The target was the LtfC/p132/Gp6 beta-sandwich domain-containing protein.

Target sequence: MIIENRTVDLRMDANLDFGYLLQFTEVDVDDFGKETILPIDITGFSFKGSISDKLNDGKELANFDIEIADAKKGIVTLFLDKDIVNSLPRRKDSKAEEYNSRLKFVGYYDVISTNTLGSQVRILEGKIFISEGVTK

Starting minibinder sequence: EINLYRFAISSDDDIPVNVALYNLALEDGLSPKEAIRKATAIFIAVEDKGSDFDFNKKLSKEEAEKIAKKYLKEYEEAQ

All structures and outcomes described here were computed from a structural model and, though plausible, have not been verified by measurement.

The first step, Glu47Gln in the binder's second helix, greatly improved the modelled interface. The glutamate had only grazed target Gln23, whereas the glutamine hydrogen-bonded to it. An amide can both donate and accept hydrogen bonds and is easier to withdraw from water than a carboxylate, which may explain why it suited this neutral partner. The variant became the working design, the reference for the next comparison.

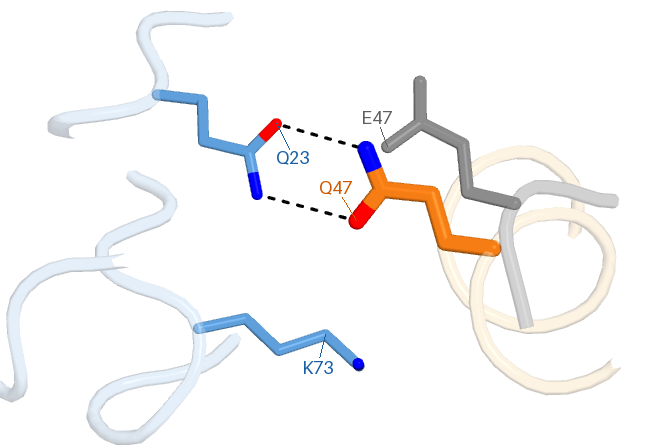
Glu47Gln beside target Gln23 and Lys73, with the old side chain in gray, the new one in orange and target residues in blue. Here and below, any dashes link polar atoms that lie close in one sampled model; only those that persist from model to model count as bonds in the text.

Ile9Phe, in the loop after the binder's first strand, was paired with Thr40Ala in the second helix, and computed binding went down sharply. The phenylalanine reached target Leu16 better than isoleucine had, but the alanine surrendered most of the threonine's packing against target Leu21 and Thr77. A gap beneath the helix was a plausible cause, although the two effects were not separated. Neither substitution was kept.

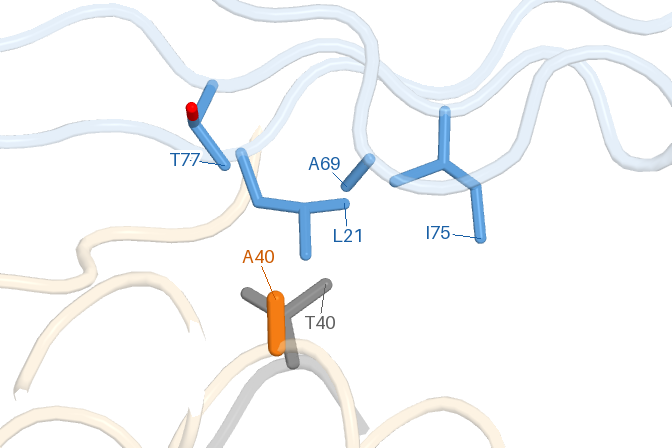
Thr40Ala with target Leu21, Ala69, Ile75 and Thr77.

Combining Glu1Gln, at the start of the strand, with Ile9Gly gave a better predicted binder. Position 1 kept its backbone hydrogen bond to target Thr25. Where isoleucine had merely brushed target Asp13 and Leu16, glycine bonded backbone to backbone with target Asp17. Its conformational freedom may have let the strand pairing run on into the loop, though neither change was tested alone. Both joined Gln47 in the working design.

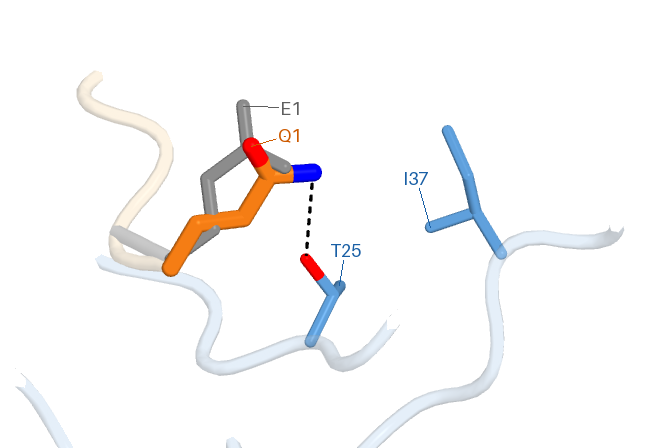
Glu1Gln near target Thr25 and Ile37.

The strand substitutions Tyr5Gln and Phe7Met together left computed binding about the same. Both positions retained their backbone hydrogen bonds, to target Leu21 and Gly19 respectively, and both side chains still lay against that leucine. Methionine lost the ring's contacts with target Thr77 and Phe79, suggesting that the pairing mattered more here than aromatic bulk. The pair was not adopted.

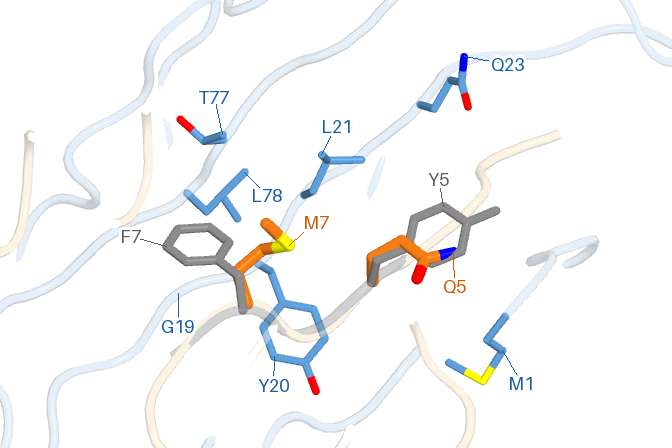
Tyr5Gln and Phe7Met with target Gly19, Tyr20, Leu21, Gln23 and Thr77.

Asp12Leu, in the binder's loop, made no appreciable difference to predicted binding and was set aside. The aspartate's salt bridge to target Arg11 disappeared, and leucine found no lasting partner. The bridge may have been worth little, as is common for exposed ion pairs, or a new one between binder Arg6 and target Asp13 may have compensated.

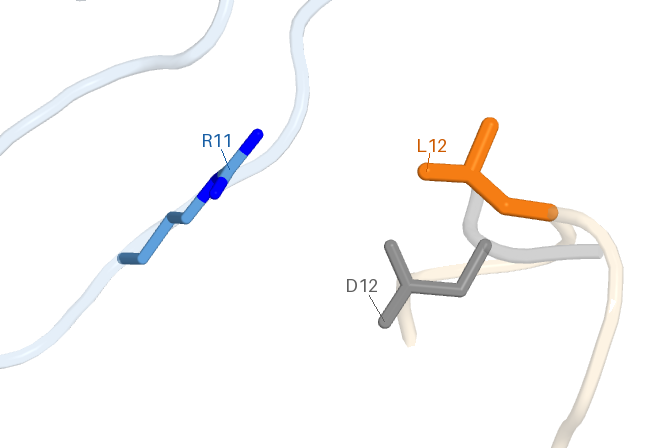
Asp12Leu and target Arg11.

The next step, Asn3Tyr in the strand with Phe43Tyr in the second helix, was computed to be unfavorable. Binder Tyr3 kept the backbone pairing with target Gln23 but traded the asparagine's side-chain hydrogen bonds for packing against target Thr25 and Ile37. Binder Tyr43 still met target Leu21 and Ile75 and added a hydrogen bond to target Gln23. These contacts offered no clear reason for the decline, and the pair was dropped.

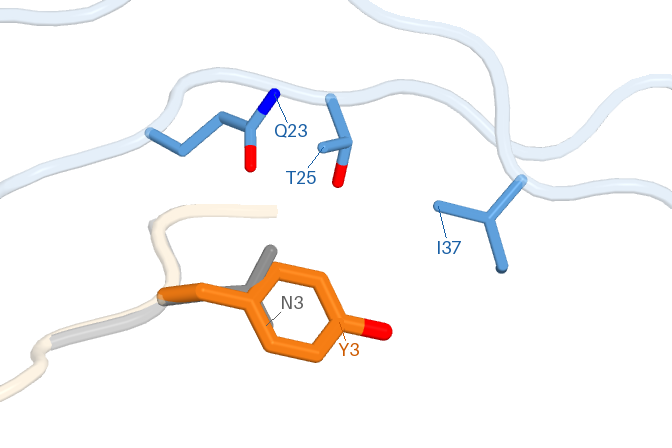
Asn3Tyr alongside target Gln23, Thr25 and Ile37.

With Arg6Asn in the strand, predicted binding held level. The arginine had rested on target Phe18 and Tyr20 and bonded to the backbone of target Arg11, while sitting close to that residue's positive charge. Asparagine kept the tyrosine contact and bonded to the backbone of target Gly19 instead. Relief from repulsion may have balanced the lost packing. The working design retained arginine.

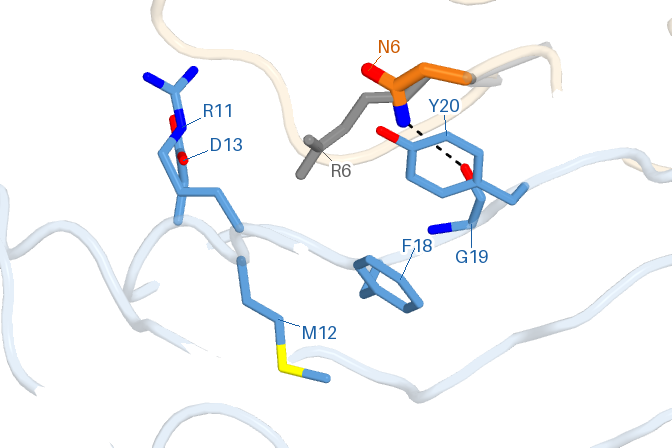
Arg6Asn among target Arg11, Phe18, Gly19 and Tyr20.

Asn3Tyr was then combined with Arg37Asn in the second helix, and the pair was computed to be neutral. The tyrosine again lay against target Thr25 and Ile37. Shortening residue 37 broke its salt bridge with target Glu67, but binder Lys33 switched from target Asp65 to that glutamate, perhaps covering the loss. The result cast suspicion on Phe43Tyr in the earlier pair without isolating it. Nothing was carried forward.

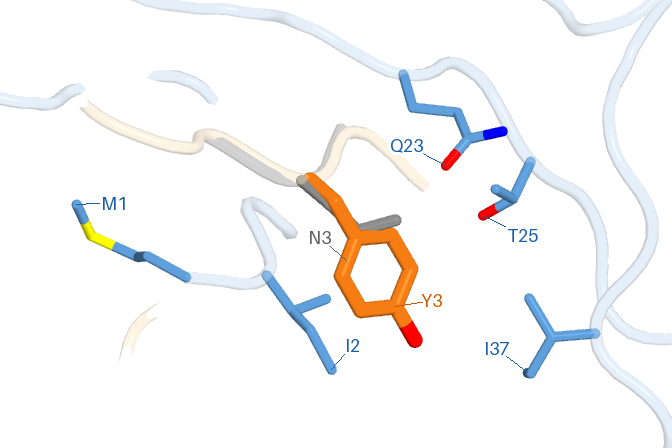
Asn3Tyr with target Ile2, Gln23, Thr25 and Ile37.

When Ala8Gly, at the end of the strand, accompanied Phe43Leu, the modelled interface deteriorated severely. Alanine had packed against target Asp17 and Phe18 and paired with the backbone of target Gly19, whereas glycine made only glancing contact. Leucine, meanwhile, failed to replace the ring on target Leu21 and Ile75. A looser strand end, an uncovered hydrophobic patch or both could have been responsible, and the variant was discarded.

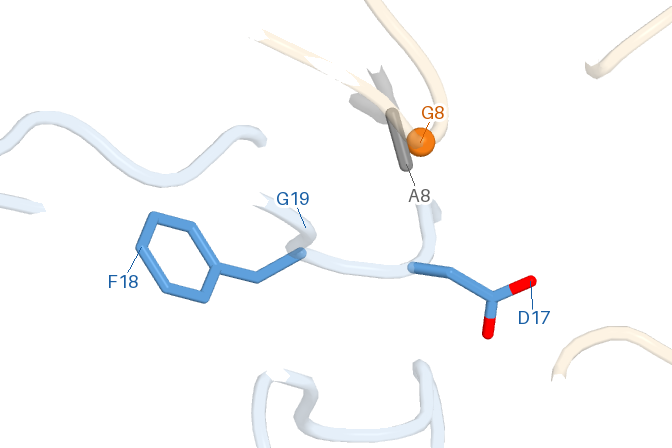
Ala8Gly next to target Asp17, Phe18 and Gly19.

Arg6Trp with Phe43Thr produced a far poorer predicted binder and was rejected. Of the arginine's partners, tryptophan kept only target Tyr20. Threonine made no sustained contact with the target, and the hydrogen bond from nearby binder Gln47 to target Gln23 also vanished. Two large declines now shared a smaller side chain at position 43, which suggested a need for the ring, although each involved another substitution.

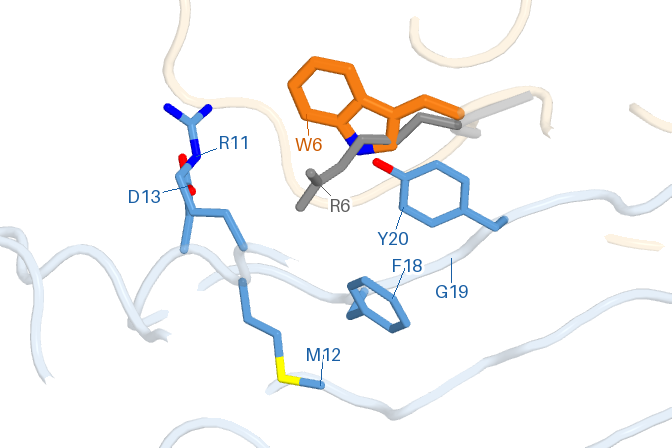
Arg6Trp among target Arg11, Asp13, Phe18 and Tyr20.

Gln1Tyr and Gly9Ala together were predicted to weaken binding greatly. Tyrosine preserved the backbone bond to target Thr25 and added contact with target Val27. Alanine settled against target Leu16, but the glycine's backbone bond to target Asp17 was gone. Isoleucine and phenylalanine had also lacked that bond, so a side chain at position 9 may disfavor the necessary loop shape, although the tyrosine's share remained unknown. Neither change was retained.

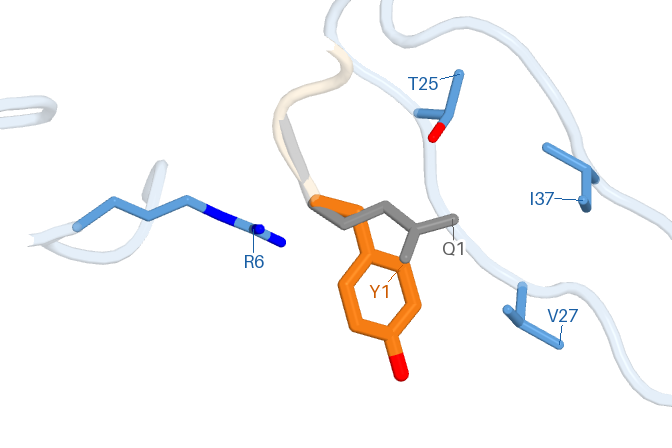
Gln1Tyr near target Arg6, Thr25, Val27 and Ile37.

Phe7Met on its own scarcely moved computed binding. Methionine maintained the backbone bond to target Gly19 and the packing along target Gly19, Tyr20 and Leu21, while giving up target Thr77 and Phe79. A flexible hydrophobic chain apparently covered enough of this surface. Phenylalanine stayed in the working design.

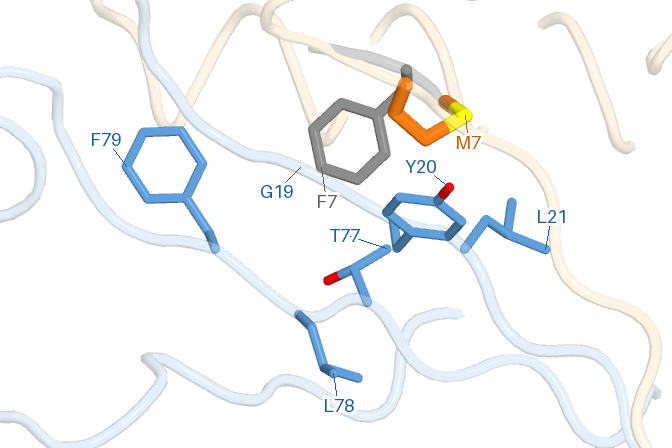
Phe7Met with target Gly19, Tyr20, Leu21, Thr77 and Phe79.

Computed binding went down with Leu4Ile, in the middle of the strand. Isoleucine touched the same target residues as leucine, Arg6, Tyr20 and Leu22, and added target Val8, so its own contacts did not explain the result. Branching next to the backbone may have disturbed its neighbors, since binder Asn3 lost a side-chain bond to the target backbone and binder Arg6 left target Phe18. Leucine was kept.

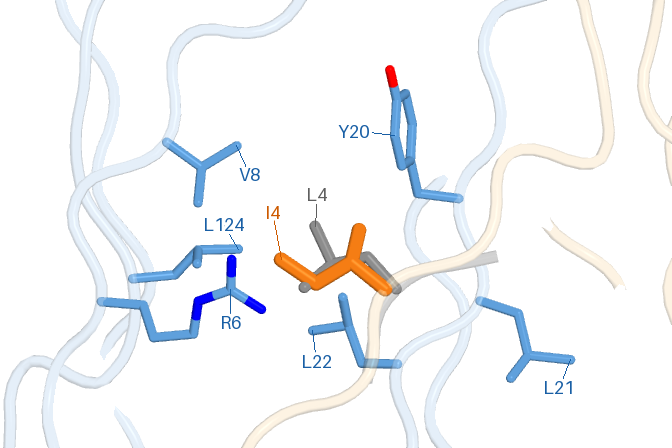
Leu4Ile among target Arg6, Val8, Tyr20 and Leu22.

A step joining Tyr22Trp, in the first helix, to Arg37Leu was computed to be highly unfavorable. Tryptophan still leaned on target Asp17 but did not reproduce the tyrosine's hydrogen bond to it. Leucine could not form the arginine's salt bridge with target Glu67, although binder Lys33 again engaged that residue. Each substitution had thus removed a polar link to an acidic residue, and both were abandoned.

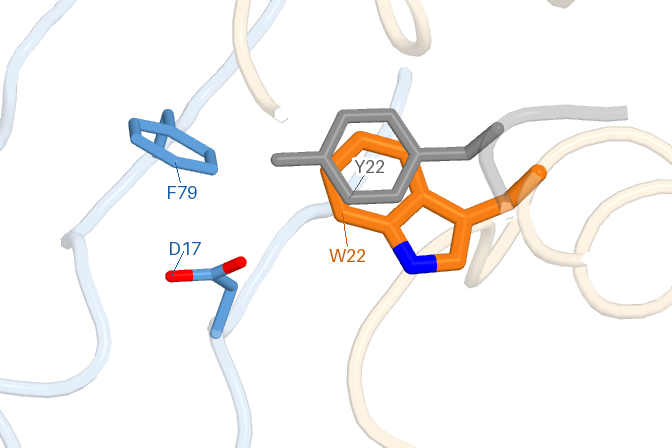
Tyr22Trp beside target Asp17 and Phe79.

Arg6Pro with Phe7Met yielded neither a better nor a poorer predicted binder, and the working design stood. Proline kept only the contact with target Tyr20, while methionine behaved as before. Proline often disrupts strands because it has no amide hydrogen. Here the flanking binder residues 5 and 7 paired with the target, so the backbone nitrogen of residue 6 probably faced away from that seam.

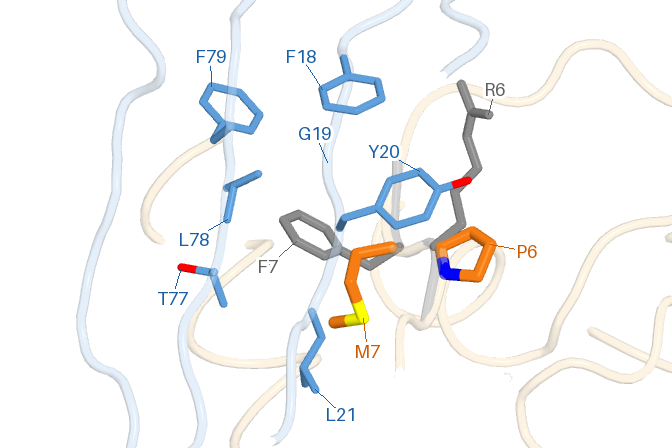
Arg6Pro and Phe7Met with target Phe18, Gly19, Tyr20 and Leu21.

The modelled interface deteriorated with Ala8Tyr, which was not kept. The large side chain reached target Tyr20 and bonded to the backbone of target Arg11, but the alanine's packing against target Asp17 and Phe18 and its pairing with target Gly19 were lost. Glycine had forfeited the same interactions, suggesting that a methyl group was about the size needed to seat this end of the strand.

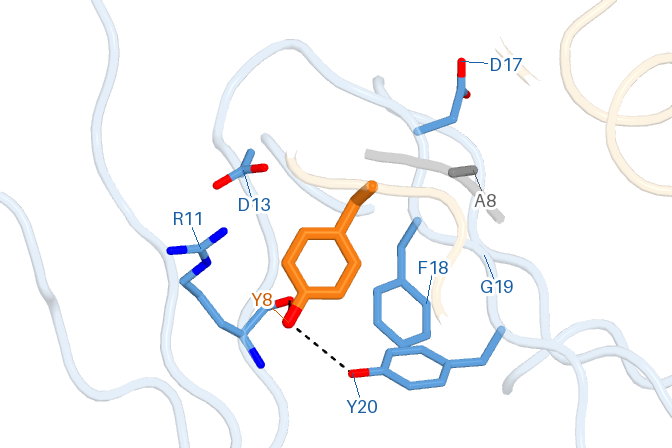
Ala8Tyr among target Arg11, Asp17, Phe18, Gly19 and Tyr20.

Ser11Gly, in the loop, left predicted binding essentially unchanged. The serine's side-chain hydrogen bond and packing with target Asp13 were lost, but the backbone bond survived, and binder Arg6 formed a salt bridge to the same aspartate. The hydroxyl therefore seemed dispensable, though the substitution was not adopted.

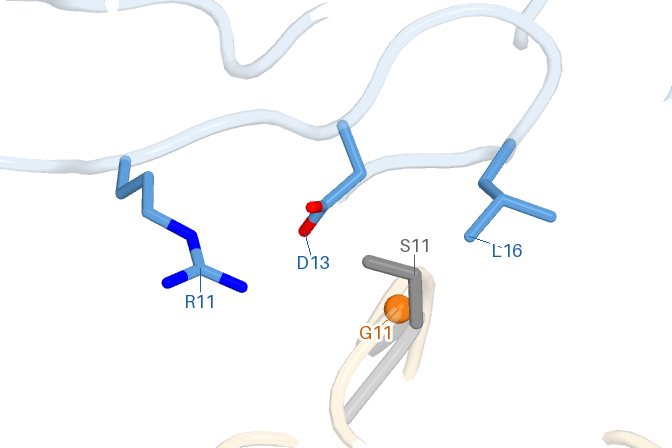
Ser11Gly near target Arg11, Asp13 and Leu16.

Tyr22Trp alone was predicted to weaken binding and was rejected. Packing against target Asp17 again persisted without the hydrogen bond, pointing to a useful role for the tyrosine hydroxyl. The decline was smaller than when Arg37Leu was also present, so that substitution had probably added a penalty. Loss of the salt bridge could not easily account for it, because the variant with Arg37Asn had tolerated the same loss.

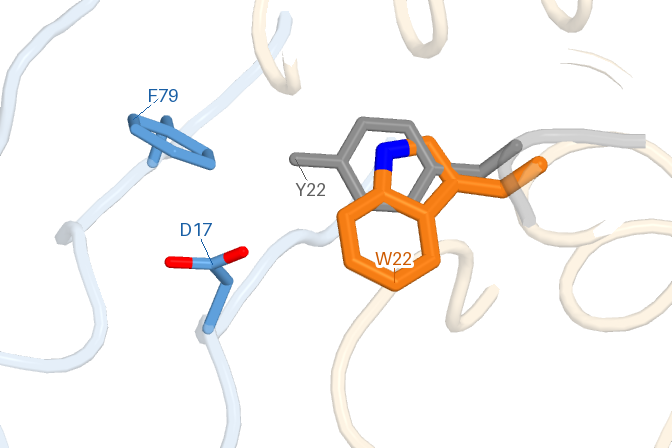
Tyr22Trp with target Asp17 and Phe79.

The best design overall carried Glu1Gln, Ile9Gly and Glu47Gln, and was a far better predicted binder than the starting sequence.

Final sequence: QINLYRFAGSSDDDIPVNVALYNLALEDGLSPKEAIRKATAIFIAVQDKGSDFDFNKKLSKEEAEKIAKKYLKEYEEAQ

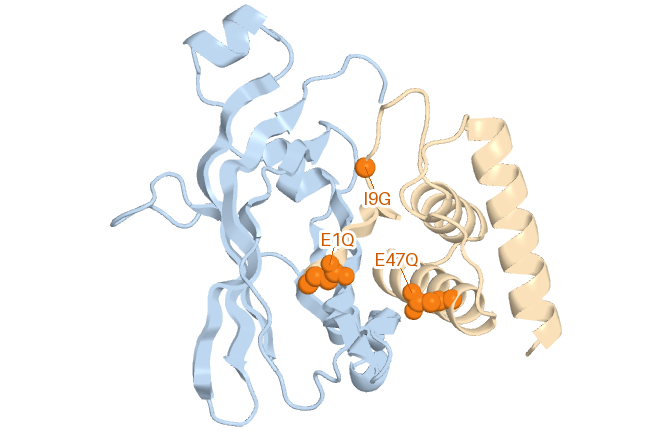
The whole final complex, with the target in pale blue, the binder in pale orange and the side chains that differ from the start as orange spheres.

Taken together, the predictions favored a binder whose first nine residues paired backbone to backbone with the target from Thr25 to Asp17. Along that stretch of the binder they preferred leucine to isoleucine at position 4, alanine at 8 and, on the evidence of paired substitutions, glycine at 9. On the binder's helices they favored a neutral amide at 47 for target Gln23 and a tyrosine at 22 for target Asp17. Less directly, they supported Thr40 and Phe43 as cover for the hydrophobic surface around target Leu21.

Binder positions 5, 6, 7, 11 and 12 accepted some quite different side chains with little computed effect, and individual salt bridges often appeared replaceable. The changes to avoid, according to the predictions, were those that interrupted backbone pairing at positions 8 and 9, shrank the side chains at 40 and 43, or put tryptophan at 22, especially with leucine at 37. Extra side-chain contacts did not rescue the variants that lost that pairing.